Client: What are the two sequences?

Consultant: The target is P2 phage tail completion protein R (GpR) from Zymomonas mobilis: MKKSDLLKNLLLQKFAYLQQSPEKLDLIVTGGTVRQIDDNNTNFVISYSVLIAIDDYSTHISLDDLFLLLNDFVHEQQHDLLHEKNNEPYQFEINQLDDDRALMMVRIDLSEIVLVTNDENGNRVAEHQLETSGVIQSETDYISKLIDITGDGGPFQGSINKWHFRA

The starting design is a 76-residue minibinder: SREERYREIADEILDYFERNRPDLADLFRELLGRPVTTAMDLLKAMNLAKMLVRRAGEKPDPELQAILDEAYEAIQ

Co-folded model of the target and the binder:
Amino acid sequence: MKKSDLLKNLLLQKFAYLQQSPEKLDLIVTGGTVRQIDDNNTNFVISYSVLIAIDDYSTHISLDDLFLLLNDFVHEQQHDLLHEKNNEPYQFEINQLDDDRALMMVRIDLSEIVLVTNDENGNRVAEHQLETSGVIQSETDYISKLIDITGDGGPFQGSINKWHFRA
Amino acid sequence: SREERYREIADEILDYFERNRPDLADLFRELLGRPVTTAMDLLKAMNLAKMLVRRAGEKPDPELQAILDEAYEAIQ
């Protein structure tokens, strides 16, 4: 899924710990529905859940940095979740193993539009869509803007998103 | 049901520890805390199992790894 792939890439680029130890991150797409948009085309919406587990989280990743990343992602990619009752776009759980090690878990529900078009040869092509503010034209642009801020261990403890976007 | 399947796999993980790593079985049960009924619960169980084995400086053996792979497939 395109949005879940973007989220995984953002986590890996933001946190040096996960980049160096990718086995510490599980990101799993589970359970979903497909909704057709109208009767006159084959475009559809996929709704699905993303489950995230981060091993040995507590000494390597700032909570504030993680929540700021998730909040920025929701603001750009799932703005509809911010207008729901209670305004709770994701859920988290921390499980402490001992004084030094904890398991971080997040559940976030995503949806993405799939546009079905024909290529120049008449073949049907499914194009998964990201949400854009008009200044972000691609997944590469989105990742580049978030990477421009320092990752873990840079000048900012708790990495702050510096990019501007229009909702 | 998916809930029954998730519980069965979590029970396989606990049974594995009771048979092969009894030193970890009580701690695994305590950390898991409650019955496994959701995909999130099973993801918790599989990651706790990995973390407990890694605490001892080890990796999952082939038997545990097969159960963890089953959990991963069941969640998807």

Client: Where does the binder sit?

Consultant: Mainly on the target's strands, where I28, L51, A53, L97, L103 and M105 offer a nonpolar surface among charged residues such as D26, D55, E93 and R101. Binder helix 3 makes most of the contacts, and helix 4 reaches target I28 and T30. All structures and binding effects here are model predictions, so experiments might show something different.

Client: Should the Y72->R variant be considered a downgrade from the starting design?

Consultant: No, it is a predicted upgrade and becomes the best design so far. On binder helix 4, tyrosine packs against target I28. Arginine keeps that contact and adds a salt bridge to target D26, which binder K50 gives up. A long side chain with a positive tip seems to suit these neighboring nonpolar and acidic residues.

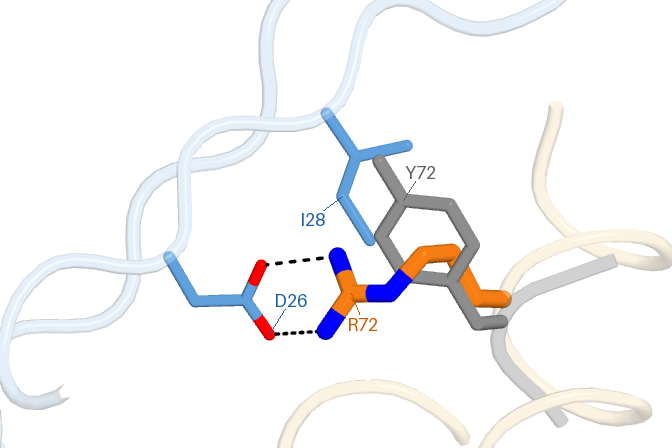
Y72->R beside target D26 and I28, with the old side chain in gray, the new one in orange and target residues in blue. These views use one predicted model apiece and draw its polar contacts as dashes; the discussion ignores those that don't recur across predictions.

Client: Are L48->T, R72->E and I75->Y together likely to strengthen binding?

Consultant: No, they probably weaken it greatly, and the variant has no reliable docked position. In the best design so far, binder L48 touches target L103, R72 pairs with target D26, and I75 rests on target I28. Glutamate could repel D26, but no single swap can be blamed.

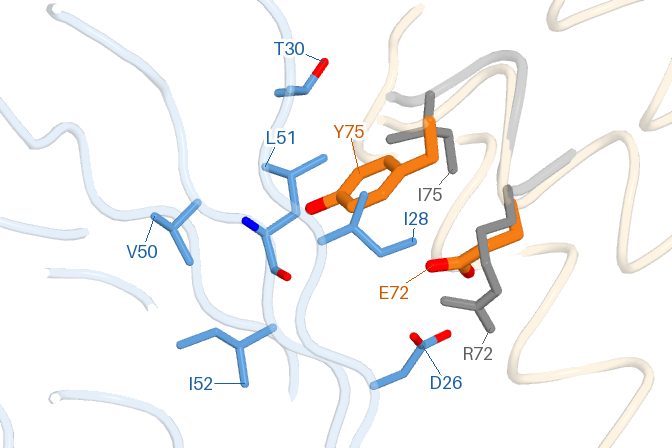
R72->E and I75->Y laid onto the earlier design's pose, near target D26, I28, T30 and L51.

Client: Before I order R34->K, K44->Y and N47->F together, do they hurt binding?

Consultant: Yes, predicted binding suffers badly. Binder R34, in a loop, and K44, on helix 3, both lose their salt bridges to target E93, and position 47 loses its hydrogen bond to target D26. The new rings lie against target L97 and L103, but that packing apparently cannot replace the polar contacts.

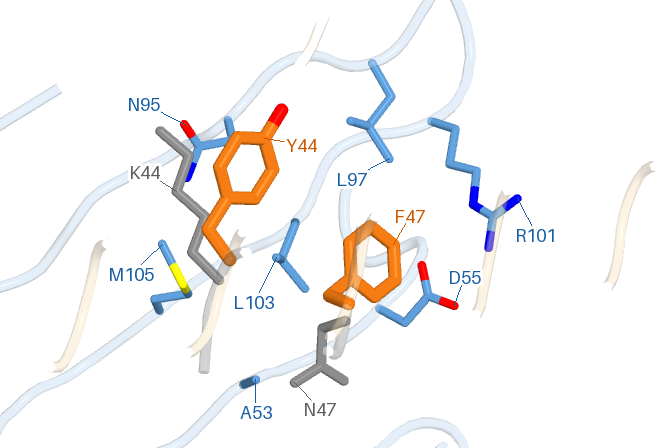
K44->Y and N47->F among target D55, N95, L97, L103 and M105.

Client: True or false: I75->T strengthens binding.

Consultant: False; predicted binding gets weaker. Threonine on helix 4 keeps both the contact with target I28 and the backbone hydrogen bond to target T30, though binder R72 slips off I28. The smaller, more polar side chain may cover this nonpolar spot less well.

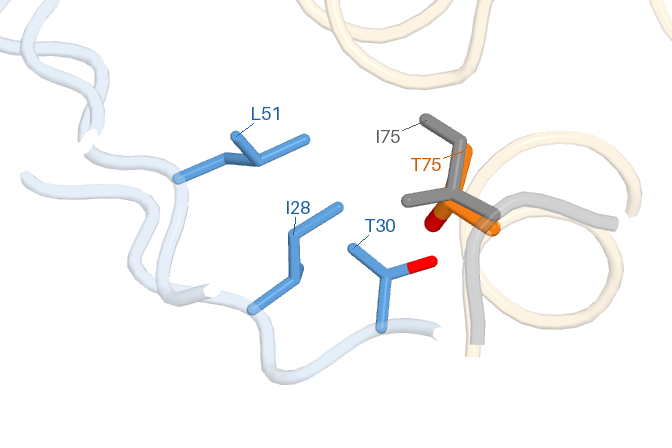
I75->T near target I28, T30 and L51.

Client: Is N47->Y a downgrade from the best design so far?

Consultant: Yes, a predicted downgrade. Like asparagine, tyrosine hydrogen-bonds to target D26 and touches target A53 and L103, and it also reaches target D55. However, binder L48 loses target L103, and binder R54 approaches the like-charged target K24. The ring may unsettle its neighbors on helix 3.

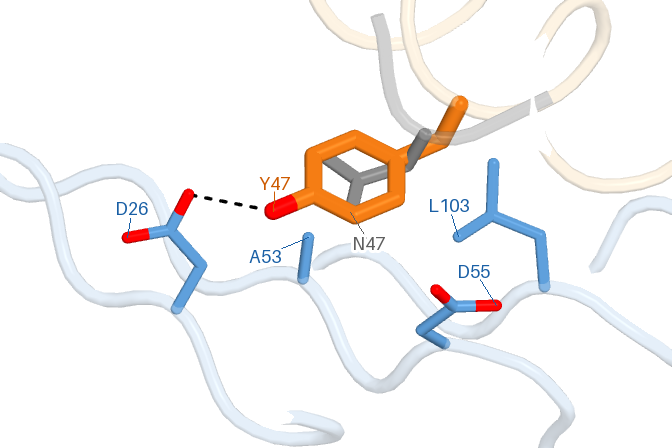
N47->Y with target D26, A53, D55 and L103.

Client: Is the combination of T38->S, L43->F and N47->E likely to strengthen binding?

Consultant: Yes, likely, and all three carry forward. Loop position 38 has no lasting target contact either way. On helix 3, phenylalanine keeps leucine's contacts with target I28, L51 and A53, trading target M105 for I52. Glutamate loses the hydrogen bond to target D26 and brings a like charge near it, yet binder K50 regains its salt bridge there. Better filling by the ring is plausible, but the credit belongs to the set.

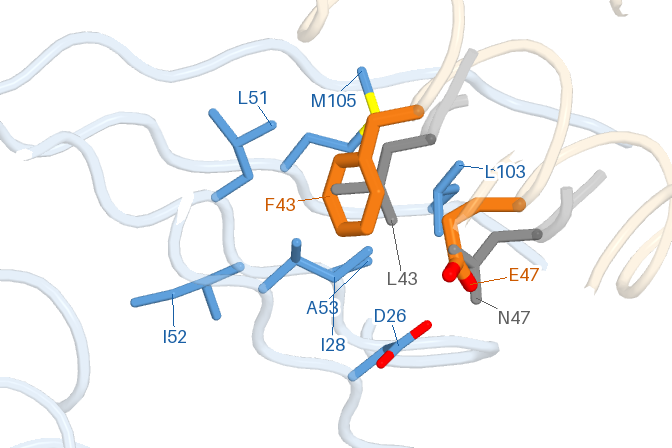
L43->F and N47->E with target D26, I28, L51, I52, A53 and L103.

Client: Before M40->W goes on the order sheet, does it hurt binding?

Consultant: No, it is predicted to help, and it joins the best design so far. Methionine at this helix 3 position touches target M105. Tryptophan spreads across target L51, M105, V106 and R107 and hydrogen-bonds to target E93, while binder F43 also gains M105. A broad ring with a hydrogen-bond donor seems well matched to a nonpolar patch with an acidic rim.

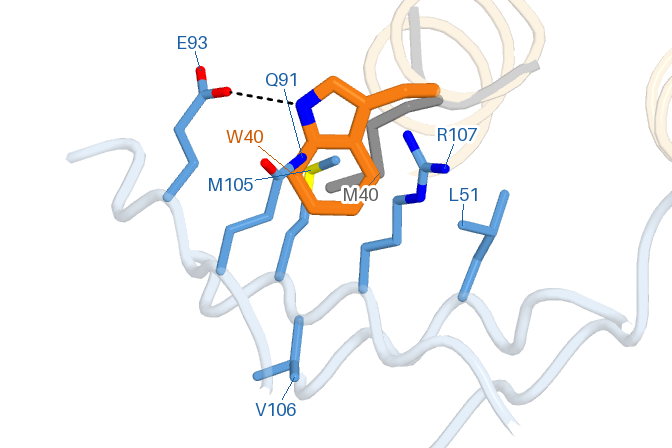
M40->W among target L51, E93, M105, V106 and R107.

Client: True or false: E47->M strengthens binding.

Consultant: False; modelled binding gets weaker. Methionine touches the same target residues, D26, A53 and L103, and removes the like charge beside D26, so the contacts don't explain the loss. An apparent charge clash is not always worth removing.

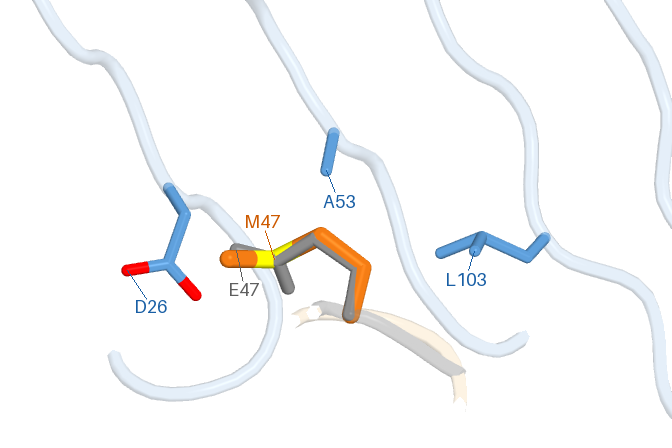
E47->M beside target D26, A53 and L103.

Client: Should I count I75->Y, by itself, as a downgrade?

Consultant: Yes, the prediction is a downgrade. Tyrosine keeps isoleucine's contact with target I28 and the backbone bond to target T30, but binder M46, R72 and Q76 all lose I28. The bulky ring probably disrupts the group packed around that residue.

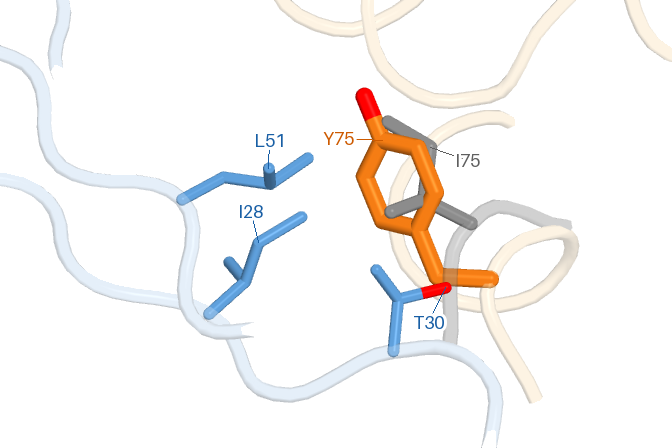
I75->Y near target I28, T30 and L51.

Client: Is K44->S likely to strengthen binding?

Consultant: No, it probably weakens it. Lysine reaches from helix 3 to form a salt bridge with target E93 and a hydrogen bond with target N95. Serine retains only the contact with target M105, presumably lacking the length and charge for the others.

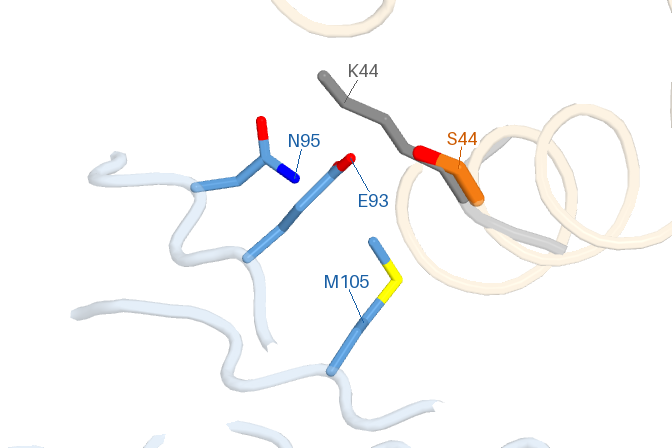
K44->S with target E93, N95 and M105.

Client: Before I order R72->P, does it hurt binding?

Consultant: Yes, binding is expected to suffer. Proline still touches target I28 but gives up the salt bridge to target D26. It may also distort helix 4, since it cannot donate a backbone hydrogen bond.

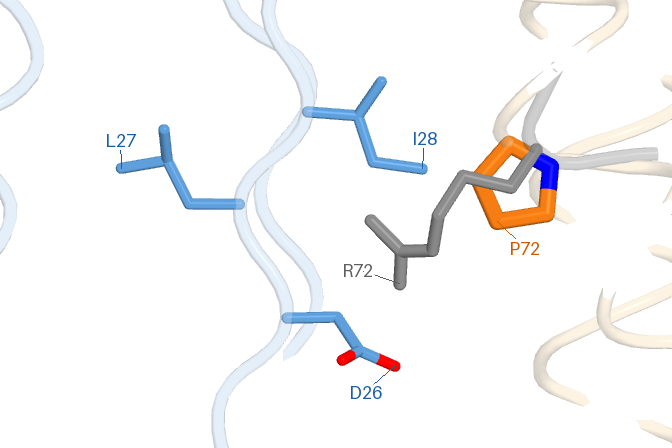
R72->P near target D26, L27 and I28.

Client: True or false: F43->N strengthens binding.

Consultant: False; predicted binding gets much weaker. Phenylalanine spans target I28, L51, I52, A53 and M105, whereas asparagine reaches only L51. Binder M46 and Q76 also lose target I28. A small polar group likely leaves this nonpolar center poorly filled.

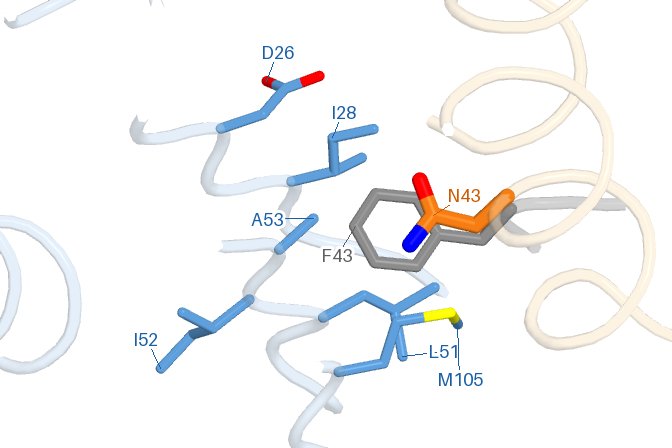
F43->N among target I28, L51, I52, A53 and M105.

Client: Would Q76->R be a downgrade?

Consultant: No, essentially a lateral move in the predictions, and it is not carried forward. The binder's last residue exchanges packing on target I28 for a backbone-to-backbone hydrogen bond with target G31. That bond needs no particular side chain, and the trade appears about even.

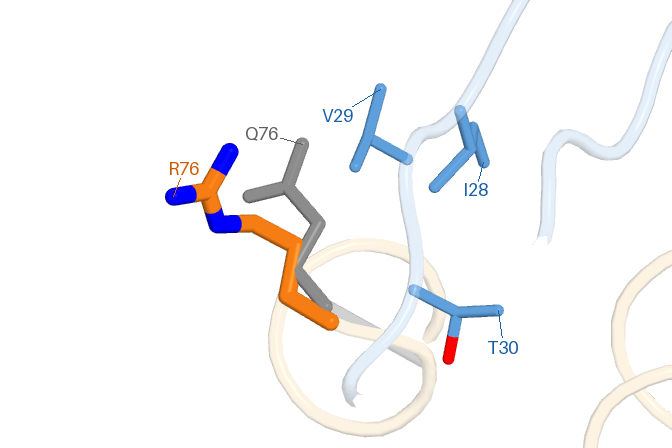
Q76->R near target I28, V29 and T30.

Client: Is R55->V likely to strengthen binding?

Consultant: No, it probably weakens it sharply, leaving no dependable pose. Arginine on helix 3 lies against target L97 and R101 and makes a backbone hydrogen bond with R101, despite their like charges. Short, branched valine may lack the reach and is less suited to a helix, though that is conjecture without a pose.

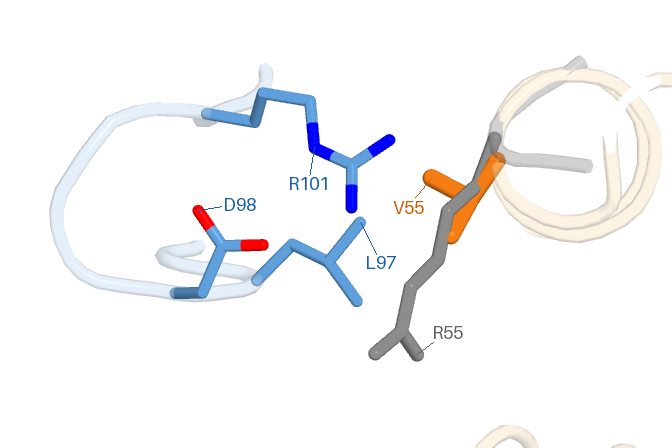
R55->V laid onto the earlier design's pose, near target L97, D98 and R101.

Client: Before I add F43->A to the order, does it hurt binding?

Consultant: Yes, computed binding suffers severely. Alanine only grazes target L51 and M105, losing the ring's hold on target I28, I52 and A53. Since alanine is nonpolar and fares badly just as asparagine does, side-chain volume seems essential here.

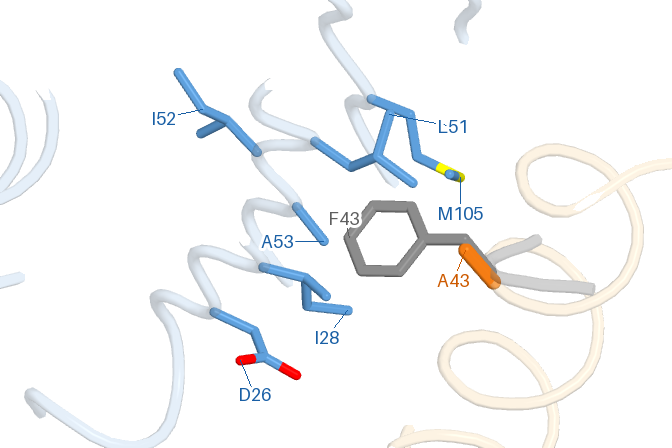
F43->A among target I28, L51, I52, A53 and M105.

Client: True or false: L27->I strengthens binding.

Consultant: False; predicted binding is essentially unchanged, so leucine stays. On binder helix 2, leucine rests against target L97, while isoleucine hardly reaches it. Binder L52 picks up that contact, which may compensate.

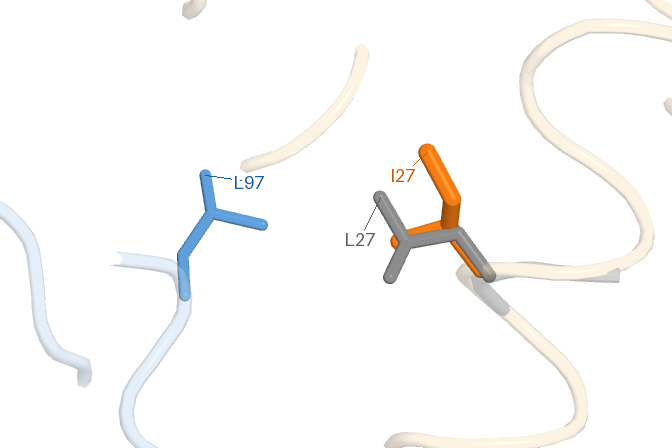
L27->I beside target L97.

Client: Is the variant with R34->E, L52->P and R55->Q a downgrade?

Consultant: Yes, a large predicted downgrade. Binder position 34 loses its salt bridge to target E93. Glutamine at 55 still touches and hydrogen-bonds to target R101 but loses target L97. Position 52 only brushes the target either way, though proline could bend helix 3. Any of these could contribute.

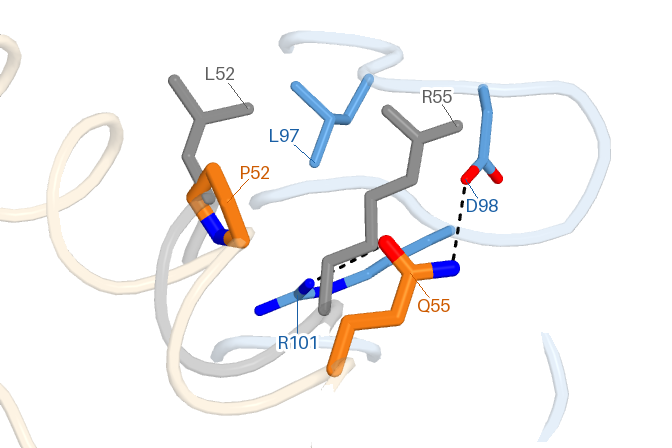
R55->Q and L52->P near target L97, D98 and R101.

Client: Is K44->D likely to strengthen binding?

Consultant: No, it probably weakens it drastically, and no trustworthy pose emerges. Short, negative aspartate replaces the lysine that pairs with target E93 and bonds to target N95. Repulsion from E93 would explain why the loss is large, where neutral serine gives a more moderate one.

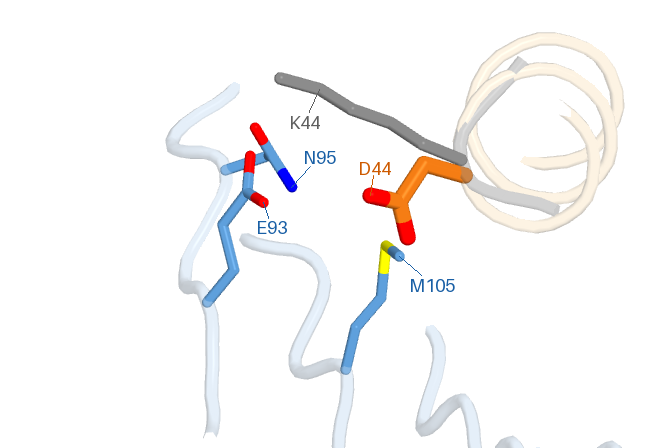
K44->D laid onto the earlier design's pose, near target E93, N95 and M105.

Client: Which design is best overall?

Consultant: The one carrying T38->S, M40->W, L43->F, N47->E and Y72->R. It is predicted to bind far better than the starting design, with a confidently modelled interface.

Its sequence is: SREERYREIADEILDYFERNRPDLADLFRELLGRPVTSAWDLFKAMELAKMLVRRAGEKPDPELQAILDEAREAIQ

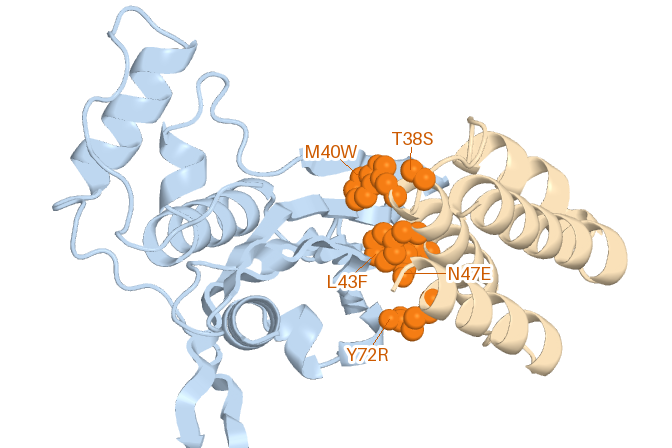
The whole final complex, with the target in pale blue, the binder in pale orange and side chains that differ from the start as orange spheres.

Client: What does this target want from a binder?

Consultant: The predictions favor large nonpolar side chains on helix 3: binder F43 over target I28, L51 and A53, and W40 over target M105, with a hydrogen bond to target E93. Around them, they favor long positive side chains facing acids, with binder K44 at target E93 and R72 at target D26. Binder R34 and K50 make similar pairs, though neither is changed alone.

They also favor keeping binder R55 against target L97 and R101, and E47 over methionine, even though both sit near like charges. At binder position 75, isoleucine suits target I28 better than polar threonine or bulky tyrosine. Positions 27 and 76 tolerate the swaps tried.

The predictions argue against small side chains at binder position 43, short or acidic ones at 44, tyrosine at 47, valine at 55 and proline at 72.